# Side-chain replacements in a nanobody against a DUF2949 protein

The target is a DUF2949 domain-containing protein from Cyanophyceae.

Target sequence: MPSQRQKQLIEFLQTELAVSSEAIAMGLRKAGQTTNLLPMALWQYGLVSTEQLSQIFDWLEEFGPAAP

Starting nanobody, numbered sequentially along the chain: QVQLQESGGGLVQAGGSLRLSCAASGNISNILRMGWYRQAPGKERELVASIMLGGYTKYADSVKGRFTISRDNAKNTVYLQMNSLKPEDTAVYYCAAIDAEGLLRFFSSGELYRYWGQGTQVTVSS

Here is the predicted structure of the unmutated complex.
């Protein structure tokens, strides 16, 4: 079951990075339907660029402080 | 399991330079992003610079043009070249890394950076 943050990731991909629904579906198949691995699957299979992957990690960094 | 070891901190005069190193060891093949954070006394930890697989970089506005992050893939080491240092740069500098497992855990526990070094003190005197 996708968490709220997983749903937000998919929304970010579609709206901010213009990743198509077809690319997201392909990435999820390659990630074994695990949304947590979706960014790496998308990147490994050429569905997002390295620049887009960097933008995903920039977005992820906005969610919380680092440990210690 | 990844270990990060910082080095290169120290005392330097304002306007001077230092180069920090962060050597990664252990199961490093899955490291996606490495970065430098700093924490001054009484302040929250802040991002200084990060470098992504593929070479994409990000800098805090306060260090742009003065600091350069780079990576030596052969040595699995990330560097922070700090030029034109100011007293405001005084802090403990921490190396941190994200791997694929950290990405998985982010969506369940909120932990994005899984690995942290012990920190190295940088002190810039006026």

All structures and effects on binding described here come from computational prediction, not laboratory measurement.

## L103M

Problem: L103, in the binder's CDR3 loop, rests against target P39. What does a flexible methionine do here?

Solution: The replacement is predicted to be neutral and is not kept. M103 reaches target L37, F57 and L60 as well as P39, so touching more residues is apparently not enough.

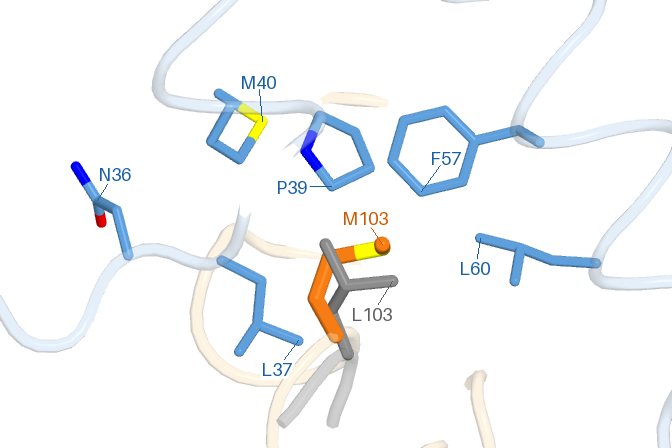
L103M near target L37, P39, F57 and L60, with the old side chain gray, the new one orange and target residues blue. These views use one predicted model apiece and draw its polar contacts as dashes; the text counts only contacts that most of the models share.

## L112R+Y113N

Problem: In CDR3, L112 touches target L60 and E61, while Y113 hydrogen-bonds to E61. How do arginine and asparagine compare?

Solution: The design ranks about the same, and the starting sequence stays. R112 hydrogen-bonds to the backbone of target E61 and touches G64 and P65, while N113 has no lasting contact. Gains and losses may cancel.

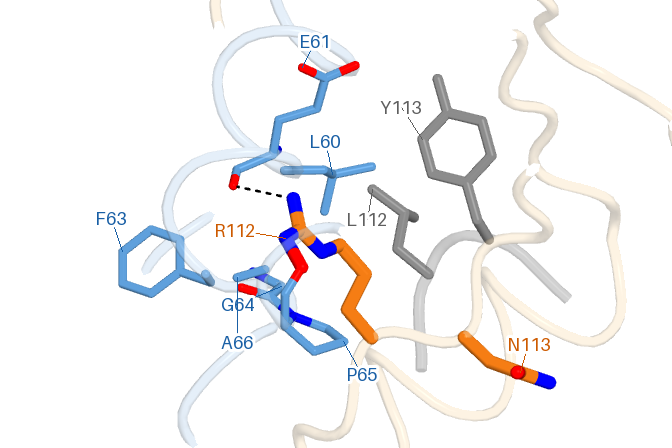
L112R+Y113N beside target L60, E61, G64 and P65.

## Y56F+F106H

Problem: Y56 in CDR2 lies against target T50, E51 and S54, and F106 in CDR3 against target R5, L60 and F63. What if the first loses its hydroxyl and the second becomes a polar ring?

Solution: The ranking hardly moves, and neither replacement is retained. The model cannot place this binder reliably, so contacts offer no explanation.

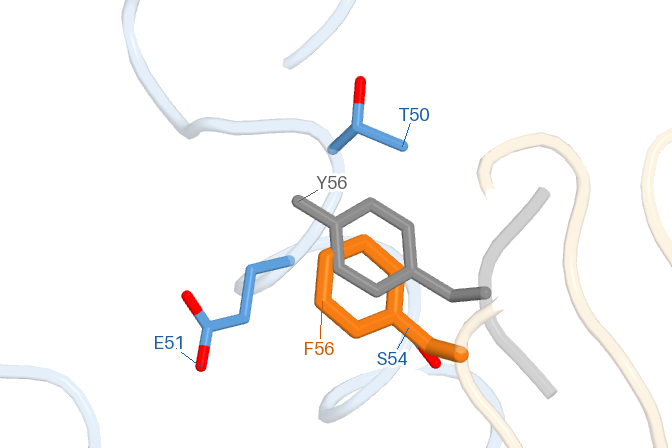
Y56F beside target T50, E51 and S54.

## F107D+Y113K

Problem: F107 in CDR3 contacts target R5, Q6, L9, N36 and L60, and binder Y113 bonds to target E61. What follows when both rings become charged groups?

Solution: Predicted affinity falls, and the pair is dropped. No dependable pose emerges. Putting aspartate near the target's leucines could be costly, although the lysine may also contribute.

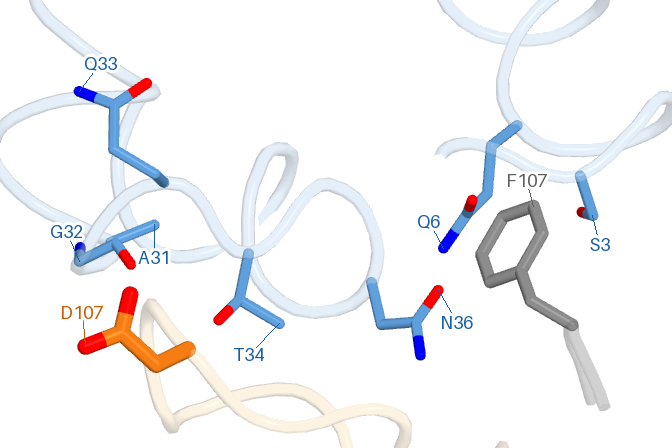
F107D laid onto the earlier design's pose, near target Q6, Q33, T34 and N36.

## F107Y+Y113W

Problem: What if the same two binder positions, facing the target's L9 patch and E61 respectively, take larger aromatic rings?

Solution: The pair is predicted to be neutral, leaving the starting sequence in place. The pose is again uncertain, but rings appear better tolerated than the two charges.

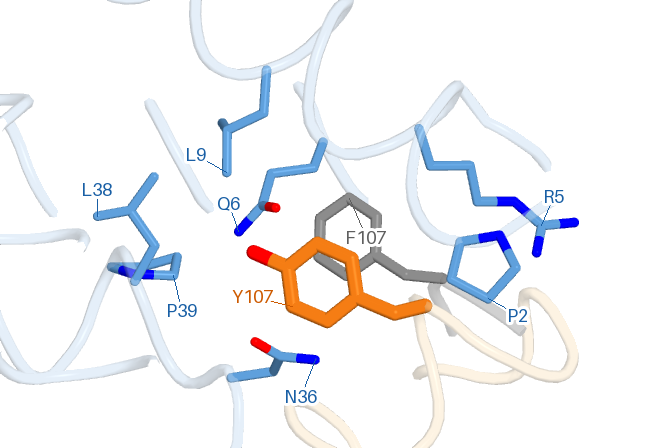
F107Y among target R5, Q6, L9 and N36.

## K58R+F106W

Problem: K58 in CDR2 touches target D58 and forms a salt bridge with E61. Binder F106 meets target R5, L60 and F63. How do bulkier relatives of each fare?

Solution: The modelled interface improves, making this the best design so far. R58 pairs with both target E61 and E62. W106 lies against target R5, W59 and L60, hydrogen-bonding to the L60 backbone and, through its own backbone, to R5. Binder S50 also gains a hydrogen bond to target E61. Arginine's broad charged group and tryptophan's ring NH may both help, but this design cannot separate them.

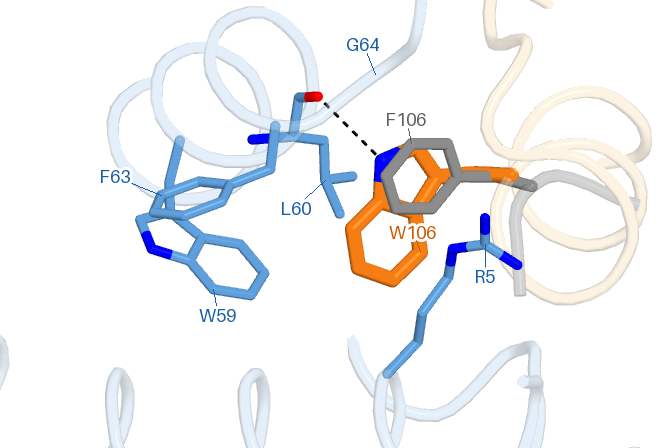
F106W beside target R5, W59, L60 and F63.

## R33E+S50T

Problem: R33 in CDR1 leans on target F57 and forms salt bridges with D58 and E61. S50 in CDR2 bonds to that same E61. What comes of reversing the charge at 33 and adding a methyl at 50?

Solution: The design ranks far worse and is discarded. No trustworthy pose is available, but glutamate would probably repel the two acids that arginine attracts. Threonine's share is unknown.

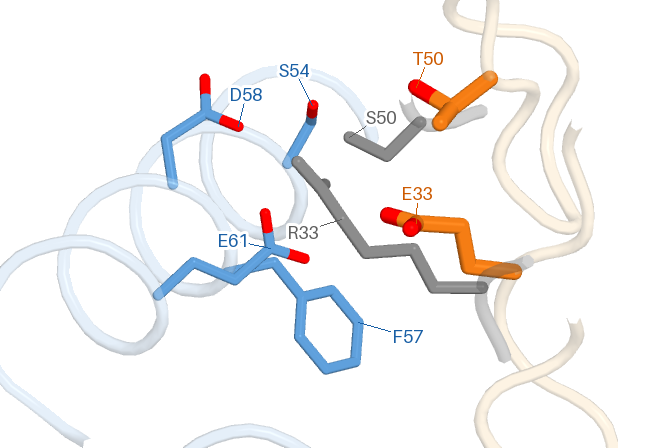
R33E+S50T with target S54, F57, D58 and E61.

## M52V+S109N

Problem: M52 in CDR2 spans target L53, S54 and F57, whereas S109 in CDR3 only grazes target R5 and P65. What do valine and asparagine change?

Solution: They are predicted to destabilize the complex and are left behind. V52 no longer reaches target F57, N109 remains peripheral, and binder S50 and R58 lose their bonds to target E61. Although new polar contacts form elsewhere, the shorter valine may leave a hydrophobic gap.

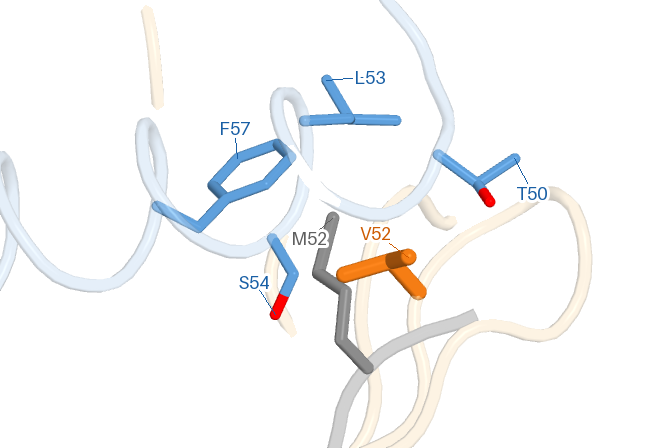
M52V facing target T50, L53, S54 and F57.

## E111W

Problem: E111 in CDR3 makes only glancing contact with P65 and P68 in the target's tail. How does tryptophan behave there?

Solution: Predicted affinity rises, and E111W joins the best design so far. W111 settles against target P65, A67 and P68. As the only replacement, it earns the credit, probably because a broad ring suits nonpolar prolines and alanine better than a carboxylate does.

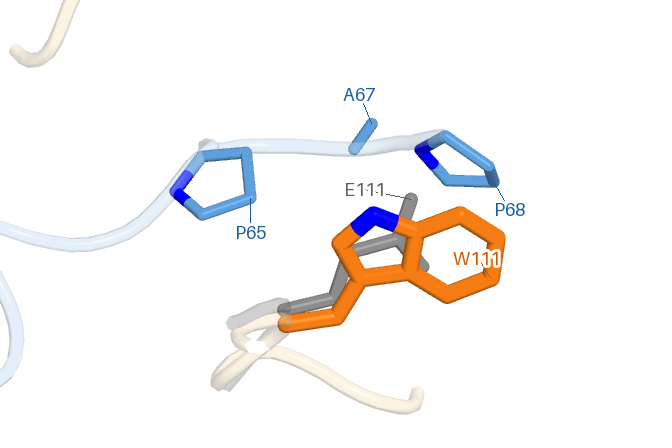
E111W alongside target P65, A67 and P68.

## W106F+W111K

Problem: Binder W106 touches target W59 and bonds to the L60 backbone, while binder W111 covers the target's tail. What happens with phenylalanine and lysine in their places?

Solution: The modelled interface deteriorates, so both tryptophans stay. F106 trades target W59 for F63 and lacks the bond to L60, while K111 merely brushes the tail. Either loss could matter, and neither charge tried at 111 packs as tryptophan does.

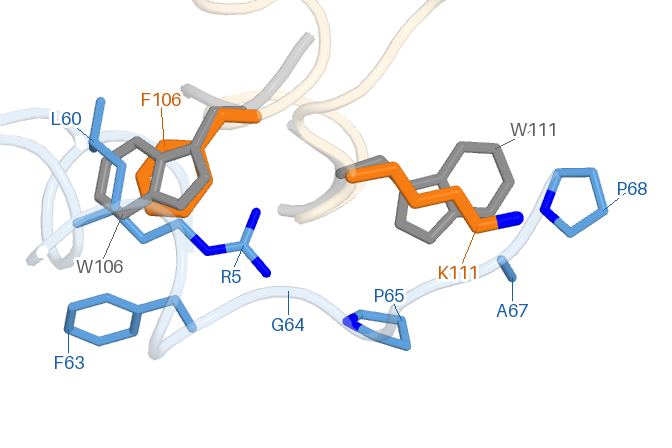
W106F+W111K near target R5, L60, F63, P65 and P68.

## Y56W+S109I

Problem: Binder Y56 covers target T50, E51 and S54, and binder S109 skims target R5 and P65. What is the effect of enlarging both?

Solution: The pair is predicted to be deleterious and is not adopted. W56 retains only target S54, I109 scarcely reaches the target, and binder L53 loses target W43. Poorer CDR2 packing is a possible cause, though both designs that replace S109 also rank worse.

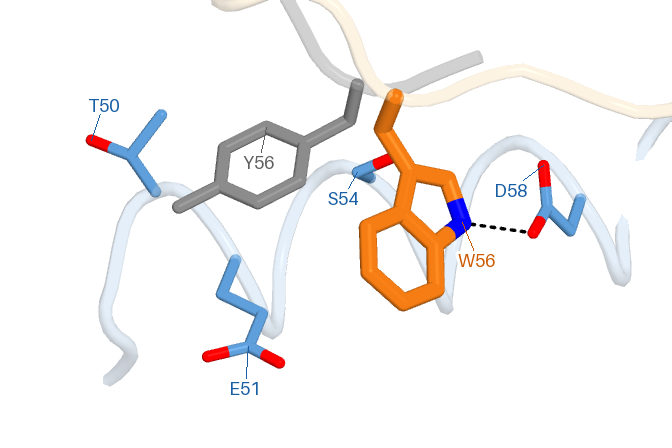
Y56W near target T50, E51, S54 and D58.

## L53I+L103V

Problem: The binder's L53 in CDR2 touches target W43, and its L103 now meets target P39, M40 and F57. How do side chains that branch nearer the backbone compare?

Solution: This design ranks better, and both replacements carry forward. I53 adds target T50 and V103 adds target L60, each keeping its earlier partners. Both remain hydrophobic, which suggests a better fit of shape at one or both sites.

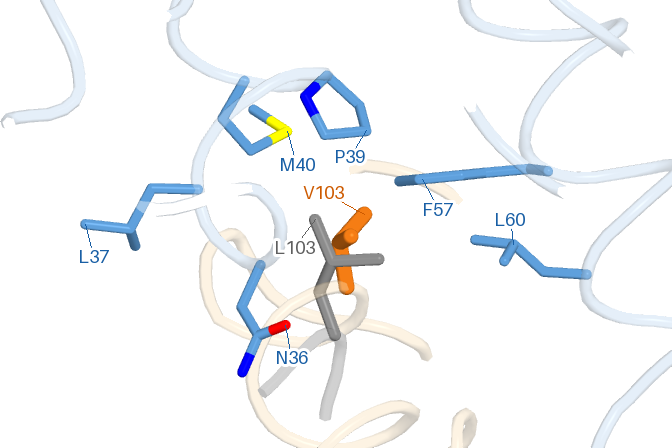
L103V among target P39, M40, F57 and L60.

## I98V+L104N

Problem: Within CDR3, I98 contacts target F57 and L104 contacts target L37. What results from trimming the first and making the second polar?

Solution: The pair is predicted to be beneficial and enters the best design so far. V98 and N104 keep the same partners. Binder L112 gains target F57, while binder R33 and W106 each lose a hydrogen bond. These contacts do not readily explain the gain.

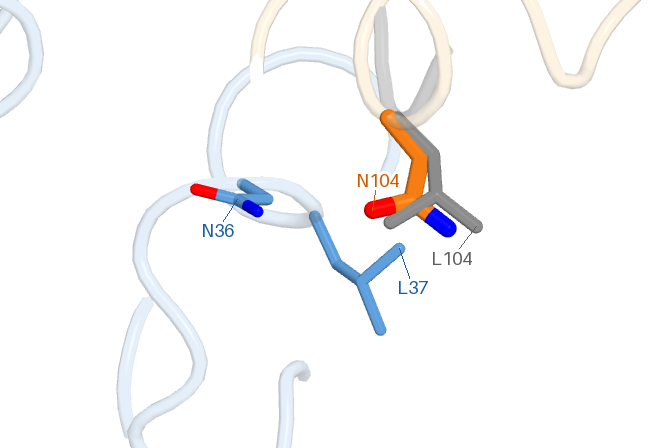
L104N beside target N36 and L37.

## L32Y+G110I

Problem: L32 in CDR1 sits on target M40, and G110 in CDR3 lightly brushes target P65. How does added bulk at both play out?

Solution: Predicted affinity falls sharply, and the pair is rejected. Y32 adds target F57 and I110 stays marginal, but binder V103 loses target M40, N104 loses L37 and S50 loses its bond to E61. Tyrosine may crowd the hydrophobic patch, or replacing glycine may strain the loop.

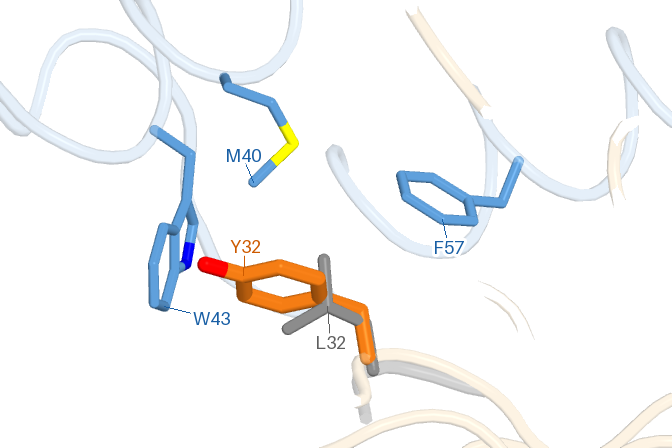
L32Y near target M40, W43 and F57.

## R33V+Y56H

Problem: Binder R33 bonds to the target's S54 backbone, touches F57 and pairs with D58 and E61. Binder Y56 rests on target T50, E51 and S54. What do valine and histidine bring?

Solution: The modelled interface deteriorates greatly, so neither is kept. V33 holds only target F57, and H56 loses target T50. Both designs lacking R33 fare far worse, which points to its salt bridges, although neither changes it alone.

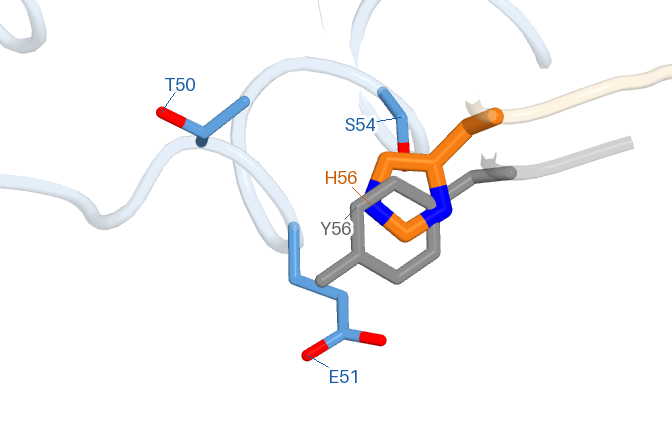
Y56H facing target T50, E51 and S54.

## S50Y+G110H

Problem: Binder S50 hydrogen-bonds to target E61, and binder G110 hardly reaches target P65. What happens when these small residues acquire rings?

Solution: The design ranks worse and is set aside. Y50 bonds to target S54 and D58, and H110 to target R5, while binder R45, L47 and I53 each lose a packing contact. The new bonds may not repay crowding at 50 or the loss of glycine's flexibility.

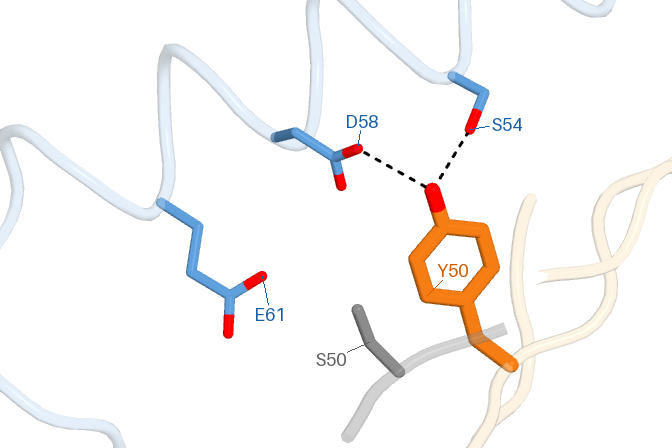
S50Y beside target S54, D58 and E61.

## Y56W+F107I

Problem: Binder Y56 touches target T50, E51 and S54, while binder F107 meets target R5, Q6, L9 and N36. How do tryptophan and isoleucine serve?

Solution: Predicted affinity is essentially unchanged, and the best design so far stands. This time W56 keeps all three partners, so tryptophan need not disrupt that site. I107 touches target P2, Q6, L9 and N36, and its backbone bonds to R5, suggesting that a ring is optional there.

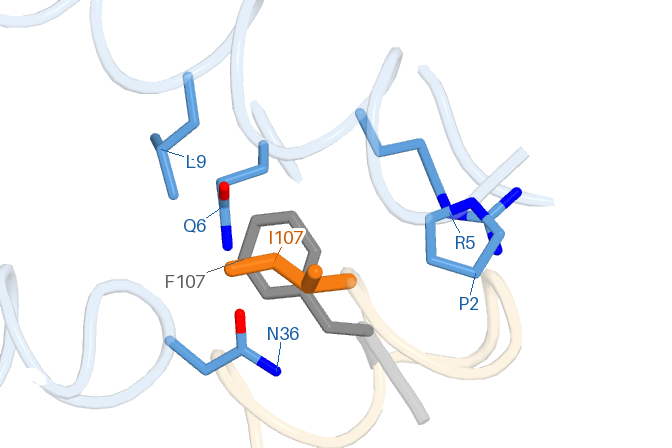
F107I among target P2, R5, Q6, L9 and N36.

## The resulting design

The overall best carries L53I+K58R+I98V+L103V+L104N+F106W+E111W. It ranks far better than the start, and its interface is predicted with confidence.

Final sequence: QVQLQESGGGLVQAGGSLRLSCAASGNISNILRMGWYRQAPGKERELVASIMIGGYTRYADSVKGRFTISRDNAKNTVYLQMNSLKPEDTAVYYCAAVDAEGVNRWFSSGWLYRYWGQGTQVTVSS

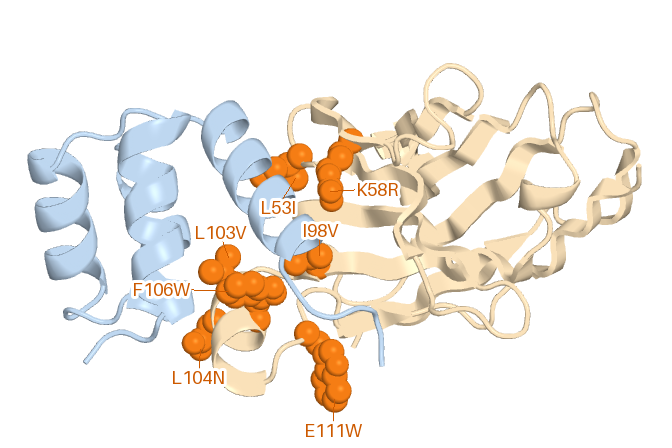
The final complex, with the target pale blue, the binder pale orange and side chains that differ from the start as orange spheres.

## What this target wants from a binder

The predictions favor positive charge opposite target D58 and E61, supplied by binder R33 and R58, with a small hydrogen-bonding residue at 50. For the target's hydrophobic face around P39, M40, W43, F57 and L60, they favor well-fitting nonpolar side chains: binder L32, M52, I53, V98 and V103.

Tryptophan is favored at binder 111, against the target's proline-rich tail, the only gain traced to a single replacement. It also appears to suit 106, where it combines packing with a hydrogen bond to the target's backbone. Binder 56 seems to accept several large aromatics, and 107 a ring or a branched hydrophobic group.

On the evidence of paired replacements, the predictions argue against removing binder R33, shortening M52, enlarging L32 or S50, adding bulk at S109 or G110, and placing charge at 107 or 111. Extra contacts alone do not ensure a better predicted complex.